Side-chain substitutions in a nanobody designed against a toxin-antitoxin protein

The target is the cytotoxic translational repressor of a toxin-antitoxin stability system from Eubacteriales.

Target sequence: MRFVTTEKFERSFNRLSNQHALAVEKAIRMLTENTKHPSLRVKRVKGTKDIWEASATRSLRITFRFLAPDLIQLRNVGTHEQVFRPPY

Starting nanobody, numbered sequentially along the chain: EVQLVESGGGLVQPGGSLTLSCAASGSTSGIRLMAWYRQAPGKKRELVAGIWNNGRTNPMDSVKGRFTISRDNAKNSVYLQMNSLRAEDTAVYYCAAHNDVLASAPPDYWGQGTLVTVSS

Structure prediction before any mutation:
């Protein structure tokens, strides 16, 4: 599984503490290995056609979508309040 | 194009110190992350430490507390200060540049590498 990022994701990631950034990188590695990994709690975002979320920690979420079967676009990262706003 | 040139490798005794340098040149405005990787004989190349444009650093657990990554923006250079060196730190060290903020993404540019040997 490969990934790309949006500018929104980059800005949000750059605001994270080192500890949170490390947790997010770990979650992304797990996501690219197995999107069904239980600890990621991958699920579709309500009200969207193709936006998904994964959990990096109890409070940090990553939003993403599939561009192809082997390619995901990482869209945003942050708390639930920060990431669950259109365009996600 | 970006070119990366490492220097500072060599032979050092266990417990010793070295400073690696990486000079970047070319079209560097797209770089989001500079990092040091290393490859020991027979092993995969692994991330050692990264430094982001905002100054954040993240050394990997295996080197945390011993290695420090830093940057001089005026010289377009990144440094790896290696202290308390151990035999297992013996490797070719590579400078890398990422157009992506994620260290998990493959680097876009690589240096040629500089050998560090930690041996009595």
């Amino acid at each position: 599984m490969r990934f790309v990022t949006t500018e929104k994701f980059e800005r949000s990631f750059n605001r994270l503490s080192n500890q949170h950034a490390l947790a997010v990188e770990k979650a992304i590695r797990m996501l690219t290995e197995n999107t069904k990994h239980p600890s990621l709690r991958v699920k579709r975002v309500k009200g969207t056609k193709d936006i998904w979320e994964a959990s990096a920690t109890r409070s940090l979420r990553i939003t993403f979508r599939f561009l192809a079967p082997d390619l995901i676009q990482l869209r945003n990262v942050g708390t639930h309040e920060q990431v669950f706003r259109p365009p996600y | 194009e970006v070119q990366l040139v490492e220097s500072g490798g060599g032979l050092v005794q266990p417990g010793g110190s070295l400073t690696l340098s990486c000079a970047a040149s070319g079209s560097t405005s797209g770089i989001r992350l500079m990092a040091w990787y290393r490859q020991a004989p027979g092993k995969k190349r692994e991330l050692v430490a990264g430094i982001w444009n905002n100054g954040r650093t993240n050394p990997m657990d295996s080197v945390k507390g011993r290695f420090t990554i830093s940057r001089d923006n005026a010289k377009n250079s990144v440094y790896l200060q290696m202290n308390s060196l151990r035999a297992e730190d013996t490797a070719v060290y590579y400078c890398a540049a990422h157009n992506d903020v994620l260290a998990s993404a493959p680097p876009d540019y690589w240096g040629q590498g500089t050998l560090v040997t930690v041996s009595s």

All structures and binding effects here are model predictions, and experiments might show something different.

What happens with Arg56→Tyr, in the nanobody's CDR2 loop? Predicted affinity is far lower than for the starting design. Arg56 hydrogen-bonds to the backbone of target Phe13 and rests against target Asn18, whereas the tyrosine variant cannot be placed on the target reliably. A rigid ring is probably a poor stand-in for a long, flexible hydrogen-bond donor, and Arg56 stays.

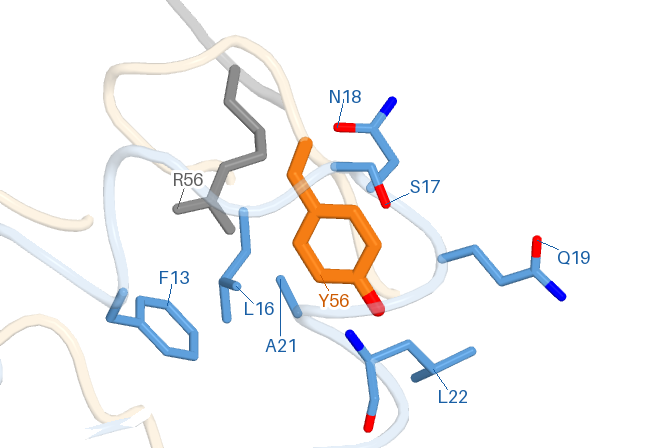
Arg56→Tyr near target Phe13 and Asn18, with the old side chain in gray, the new one in orange and target residues in blue. Here and below, any dashes link polar atoms that lie close in one sampled model; the text goes by what most predictions agree on, which may be fewer bonds.

How does Ser104→His fare in the binder's CDR3 loop? Computed binding goes down. Serine hydrogen-bonds to target Glu25 through both its backbone and its side chain. The histidine variant has no trustworthy pose, so crowding by the larger ring is only a possible explanation.

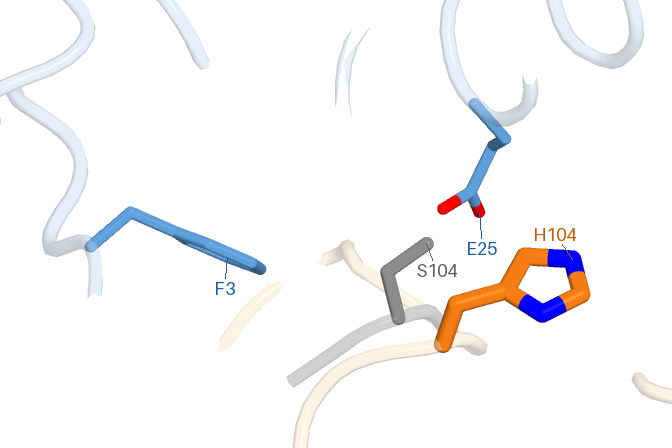
Ser104→His laid onto the earlier design's pose, beside target Phe3 and Glu25.

What about Asn58→Leu in CDR2? This substitution is predicted to strengthen binding. Asparagine only grazes target Leu22, a helix residue, while leucine packs against it, and binder Arg56 gains a hydrogen bond to the backbone of target Leu16. Pairing two aliphatic side chains plausibly buries nonpolar surface that the amide left exposed. The Leu58 variant becomes the best design so far.

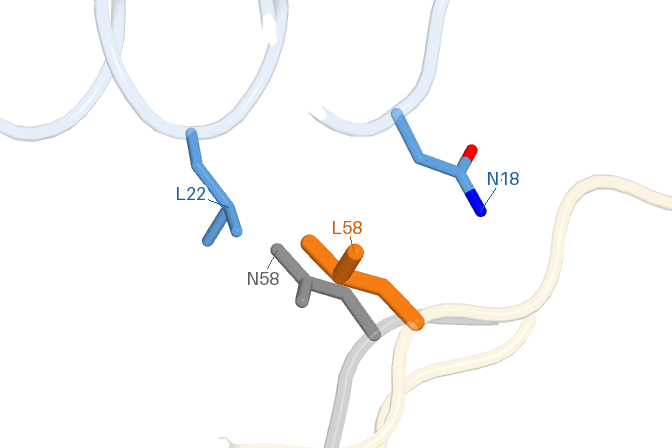
Asn58→Leu with target Asn18 and Leu22.

From there, what does Leu58→Phe do? Predicted affinity is lower. The ring still lies against target Leu22, but binder Arg32 loses its packing with target Glu10, and binder Arg56 loses a hydrogen bond to target Asn18. The bulkier group may shift the nanobody enough to disturb other contacts, so Leu58 is kept.

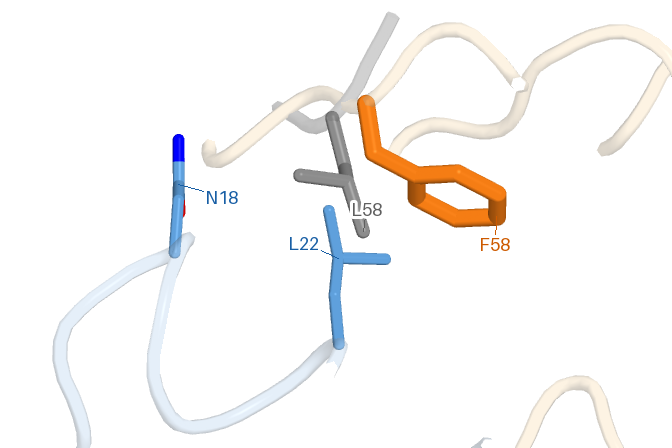
Leu58→Phe beside target Asn18 and Leu22.

Which way does Ser104→Ala move the prediction? Computed binding goes up. This CDR3 residue gives up its side-chain hydrogen bonding to target Glu25, keeps the bond made by its own backbone, and now packs against target Phe3 and Ile28. A methyl group seems to suit these nonpolar neighbors better than a hydroxyl, which is costly to take out of water. Ala104 joins Leu58 in the best design so far.

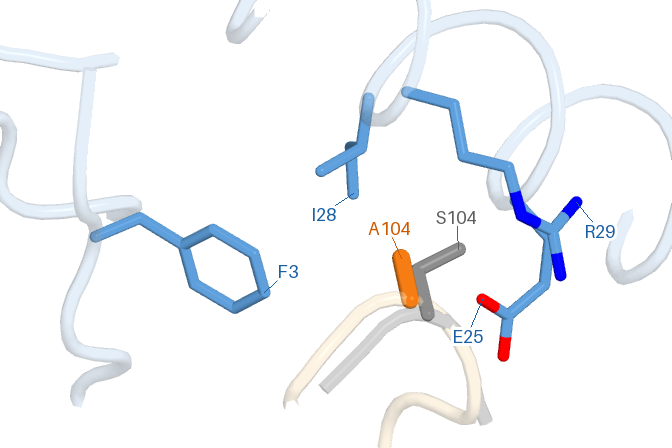
Ser104→Ala among target Phe3, Glu25, Ile28 and Arg29.

What follows from Asp100→Asn, also in CDR3? It is predicted to boost binding. Both residues merely brush target Phe3 and Thr5, so the contacts do not explain the gain. One possibility is that a neutral group of similar size is easier than a charged one to hold at the rim of the interface. Asn100 is carried forward with Leu58 and Ala104.

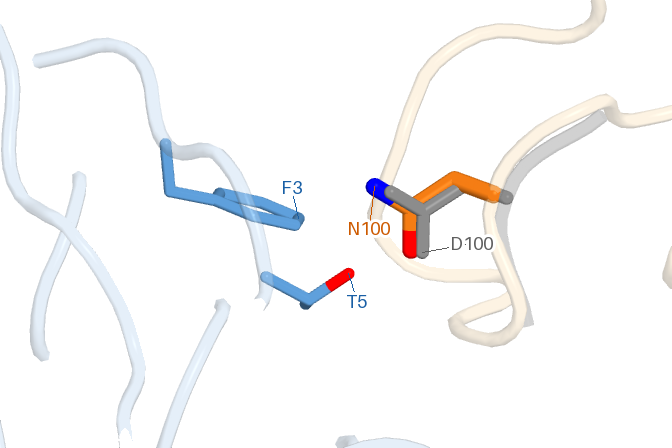
Asp100→Asn near target Phe3 and Thr5.

How does the design respond to Asn54→Tyr in CDR2? Its predicted affinity is lower. Tyrosine stays against target Asn14 but lacks the hydrogen bond that asparagine makes to that residue's backbone. Binder Arg56 also parts from target Ala21, and binder Ala104 from target Ile28, which suggests that the large ring alters how the nanobody sits.

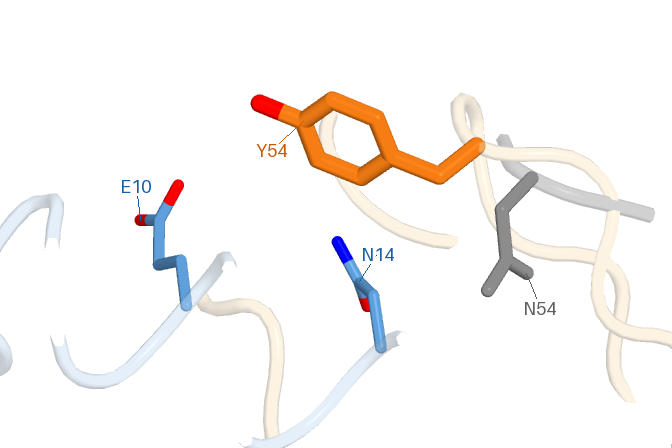
Asn54→Tyr with target Glu10 and Asn14.

And Asn54→Ser? Computed binding is about the same, and Asn54 is retained. Serine also touches target Asn14 without bonding to its backbone, but no contacts are lost elsewhere. That hydrogen bond therefore looks dispensable, and bulk becomes the likelier reason for the tyrosine result.

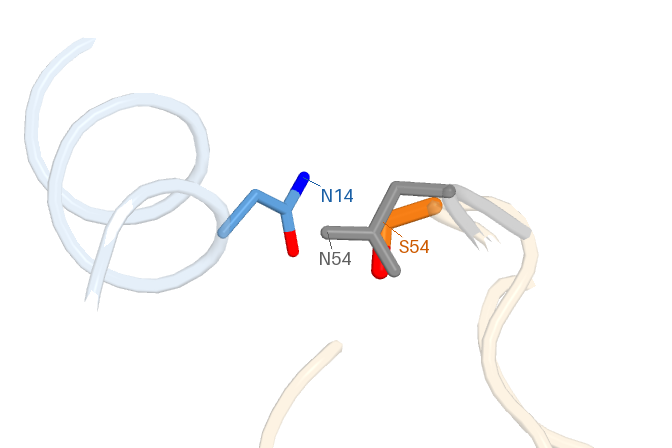
Asn54→Ser next to target Asn14.

What is the effect of Trp52→Ile in the same loop? It is predicted to weaken binding greatly. Both side chains pack against target Phe13, and binder Arg56 even adds contacts with target Asn14 and Asn18, so the contacts alone do not account for the drop. The broad indole ring may cover this part of the helix in a way that isoleucine cannot.

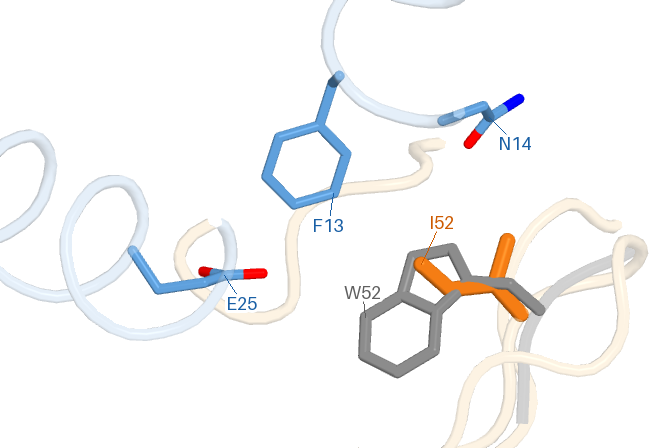
Trp52→Ile with target Phe13, Asn14 and Glu25.

Where does Leu102→Lys, in CDR3, leave the design? Computed binding goes down sharply. Leucine nestles among target Phe3, Phe9, Phe13, Glu25 and Ile28, a largely hydrophobic pocket between strand and helices. No dependable pose emerges with lysine. Burying a charge among those rings would probably be costly, even with target Glu25 nearby.

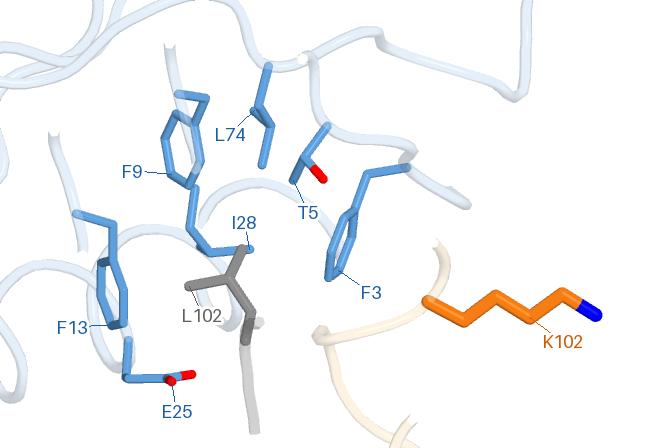
Leu102→Lys laid onto the earlier design's pose, among target Phe3, Phe9, Phe13, Glu25 and Ile28.

What does Asn54→Gln do in CDR2? Predicted affinity is essentially unchanged, so Asn54 remains. Glutamine still rests on target Asn14 and hydrogen-bonds to it, though no longer to its backbone. Together with the serine variant, this suggests that the position accepts several polar side chains of modest size.

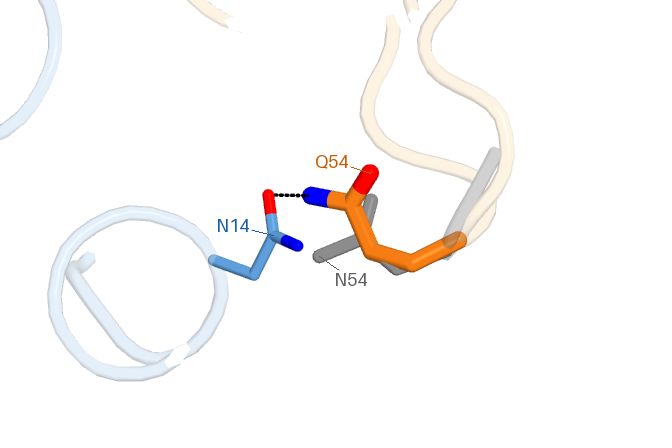
Asn54→Gln beside target Asn14.

How does Ala105→Leu in CDR3 compare with the best design so far? Computed binding stays roughly level. Either residue contacts target Phe3. With leucine, binder Asn100 gains a hydrogen bond to target Thr5, but binder Leu102 and Ala104 both lose touch with target Phe3. The gains and losses may cancel, and Ala105 is kept.

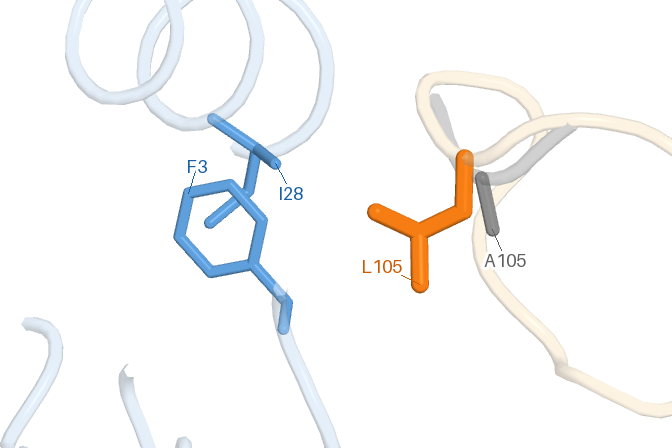
Ala105→Leu with target Phe3 and Ile28.

What comes of Ala104→His, one residue earlier? It is predicted to diminish binding greatly. Histidine keeps the backbone hydrogen bond to target Glu25 and adds one from its side chain, but it lies against target Leu22 instead of Phe3 and Ile28. Binder Arg56 also loses its bonds to the backbone of target Phe13 and Leu16 and its contact with target Ala21. Histidine has now fallen short of both serine and alanine, which points to a site with little spare room.

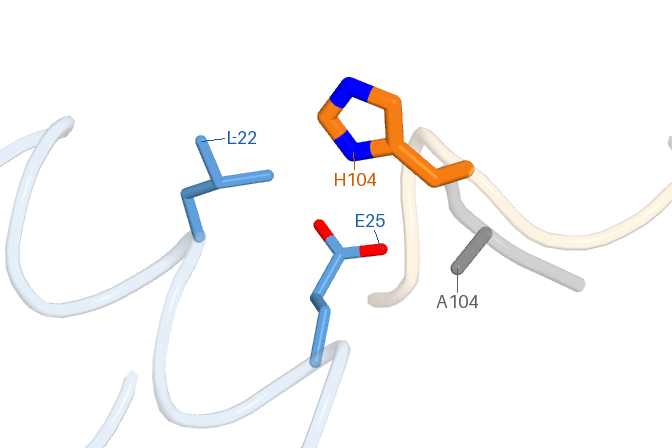
Ala104→His near target Leu22 and Glu25, with the old binder laid onto the new pose.

What if the CDR3 substitution is Leu102→Tyr? Predicted affinity is much lower. Tyrosine keeps contact with target Phe3 and Ile28 and reaches the target's strand residues Thr5 and Leu74, but it leaves Phe9, Phe13 and Glu25. Binder Ala104 and Ala105 come away from target Phe3 as well. Taken with the lysine result, this suggests a pocket suited to a compact, nonpolar side chain.

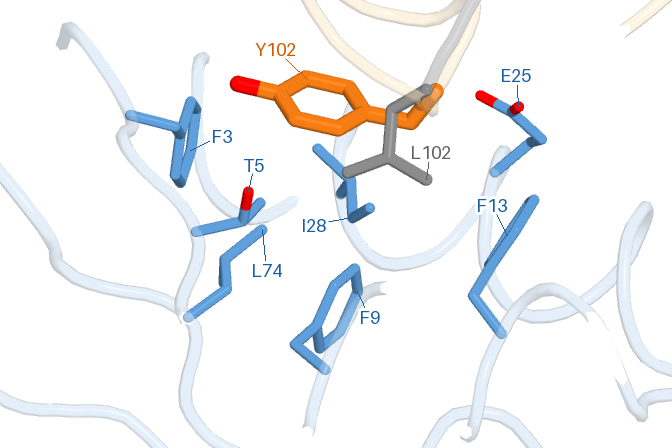
Leu102→Tyr among target Phe3, Thr5, Phe9, Phe13, Ile28 and Leu74.

How does Arg56→Ile turn out in CDR2? Computed binding goes down steeply. In the best design so far, arginine hydrogen-bonds to target Asn18 and to the backbone of target Phe13 and Leu16, while leaning on target Ala21. The isoleucine variant's placement is too uncertain to read contacts from. Neither isoleucine nor tyrosine can donate several side-chain hydrogen bonds at once, which may be why both fare so poorly.

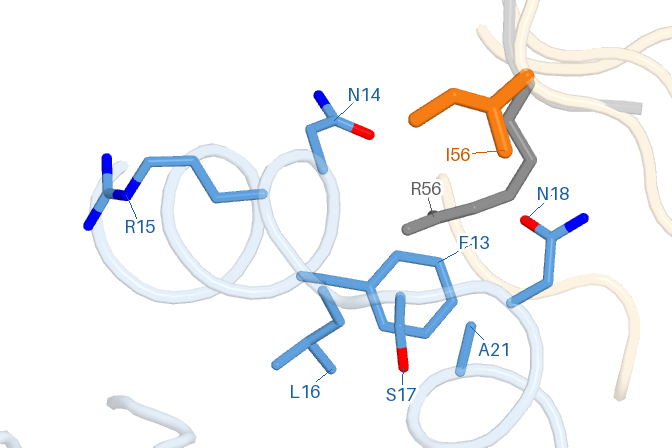
Arg56→Ile laid onto the earlier design's pose, with target Phe13, Leu16, Asn18 and Ala21.

What should we expect from Val101→Leu in CDR3? The substitution is predicted to weaken binding. Leucine packs against target Glu10 and Phe13 as valine does, and new contacts appear from binder Met60 to target Leu22 and from binder Asn100 to target Phe3. However, binder Asn54 loses its bond to the backbone of target Asn14, and binder Arg56 separates from target Ala21. The longer side chain may nudge the nanobody into a less favorable position.

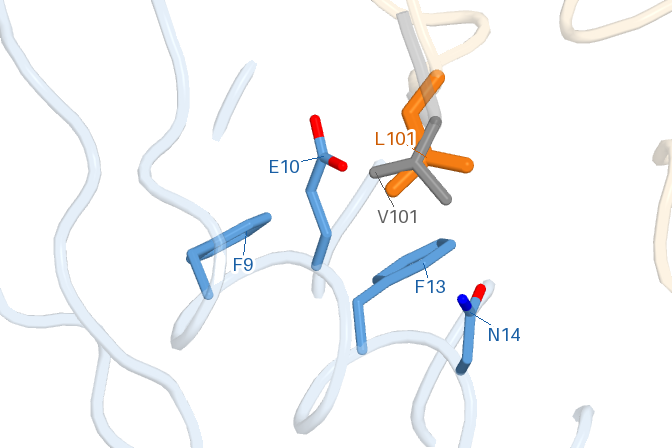
Val101→Leu with target Phe9, Glu10, Phe13 and Asn14.

Staying in CDR3, what about Ala104→Gly? Predicted affinity is lower. The backbone hydrogen bond to target Glu25 survives, but packing against target Phe3 and Ile28 disappears with the methyl group. Binder Arg56 also loses its bonds to the target's backbone and its contact with target Ala21. Glycine probably leaves a gap and may loosen the loop, so alanine looks the closest fit of the residues tried here.

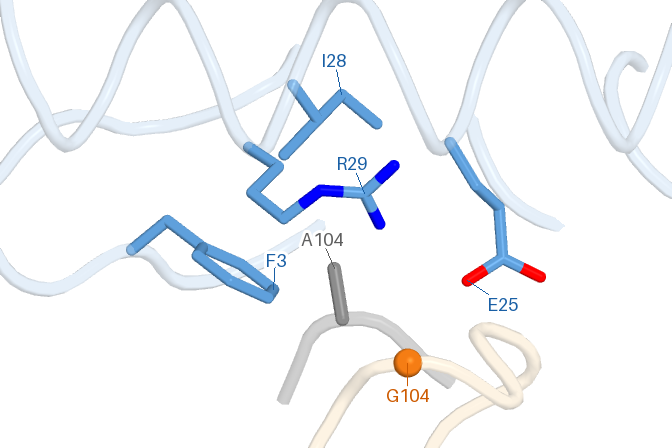
Ala104→Gly beside target Phe3, Glu25, Ile28 and Arg29.

How does Asn100→His play out in that loop? It is predicted to diminish binding substantially. Asparagine lightly touches target Phe3 and Thr5, and histidine has similarly faint contact with target Thr5 and Glu10. The larger change is nearby, where binder Leu102, Ala104 and Ala105 all lose their packing against target Phe3. Position 100 may thus influence how CDR3 sits, with a small neutral amide serving better than an acid or a ring.

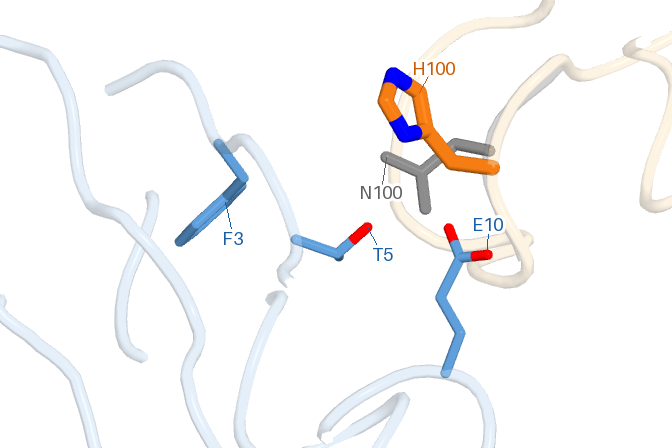
Asn100→His near target Phe3, Thr5 and Glu10.

What does Trp52→Lys bring to CDR2? Computed binding goes down by a wide margin. Tryptophan packs against target Phe13, whereas lysine only skims target Phe13 and Asn14. Binder Asn54 loses its bond to the backbone of target Asn14, and binder Arg56 loses both its bond to the backbone of target Phe13 and its contact with target Ala21. As with isoleucine, the likely cost is the missing aromatic surface.

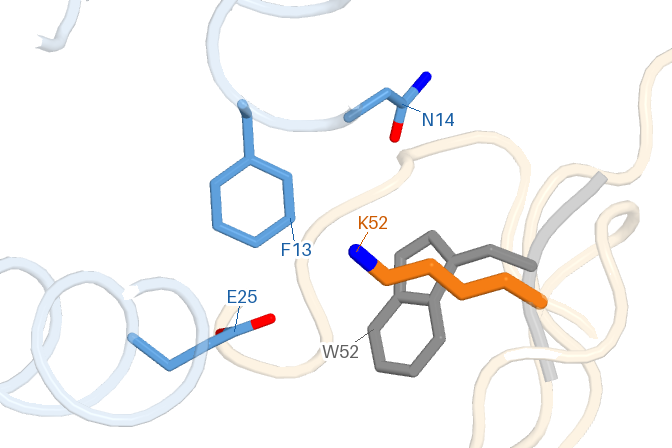
Trp52→Lys with target Phe13, Asn14 and Glu25.

The best design overall carries Asn58→Leu + Asp100→Asn + Ser104→Ala. Its predicted affinity is far higher than that of the starting design, and its interface is modelled with confidence.

Final sequence: EVQLVESGGGLVQPGGSLTLSCAASGSTSGIRLMAWYRQAPGKKRELVAGIWNNGRTLPMDSVKGRFTISRDNAKNSVYLQMNSLRAEDTAVYYCAAHNNVLAAAPPDYWGQGTLVTVSS

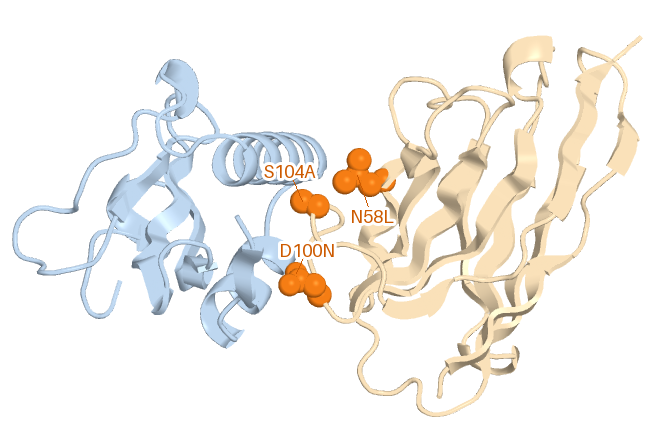
The whole final complex, with the target in pale blue, the binder in pale orange and binder Leu58, Asn100 and Ala104 as orange spheres.

What, then, does this target want from a binder? In CDR3, the predictions favor closely fitted nonpolar side chains. Binder Leu102 fills the pocket formed by target Phe3, Phe9, Phe13 and Ile28, binder Ala104 adds a methyl group beside it, and valine is preferred to leucine at binder position 101. The backbone of binder Ala103 and Ala104 supplies hydrogen bonds to target Glu25. Binder position 100 does best with neutral asparagine, despite making little direct contact.

In CDR2, the predictions favor the broad ring of Trp52 against target Phe13, Arg56 donating hydrogen bonds to target Asn18 and the nearby backbone, and aliphatic Leu58 against target Leu22. In CDR1, Arg32 forms a salt bridge with target Glu10, though no variant tests its worth. There is some freedom at binder position 54, which accepts asparagine, serine or glutamine, and at 105, which accepts alanine or leucine.

The predictions argue against giving up binder Trp52 or Arg56, putting lysine or tyrosine at 102, trimming 104 to glycine, or placing bulky rings at 54, 58, 100 or 104. Many of these substitutions keep a local contact while disturbing others farther away, so each side chain is best judged by what happens across the whole modelled interface.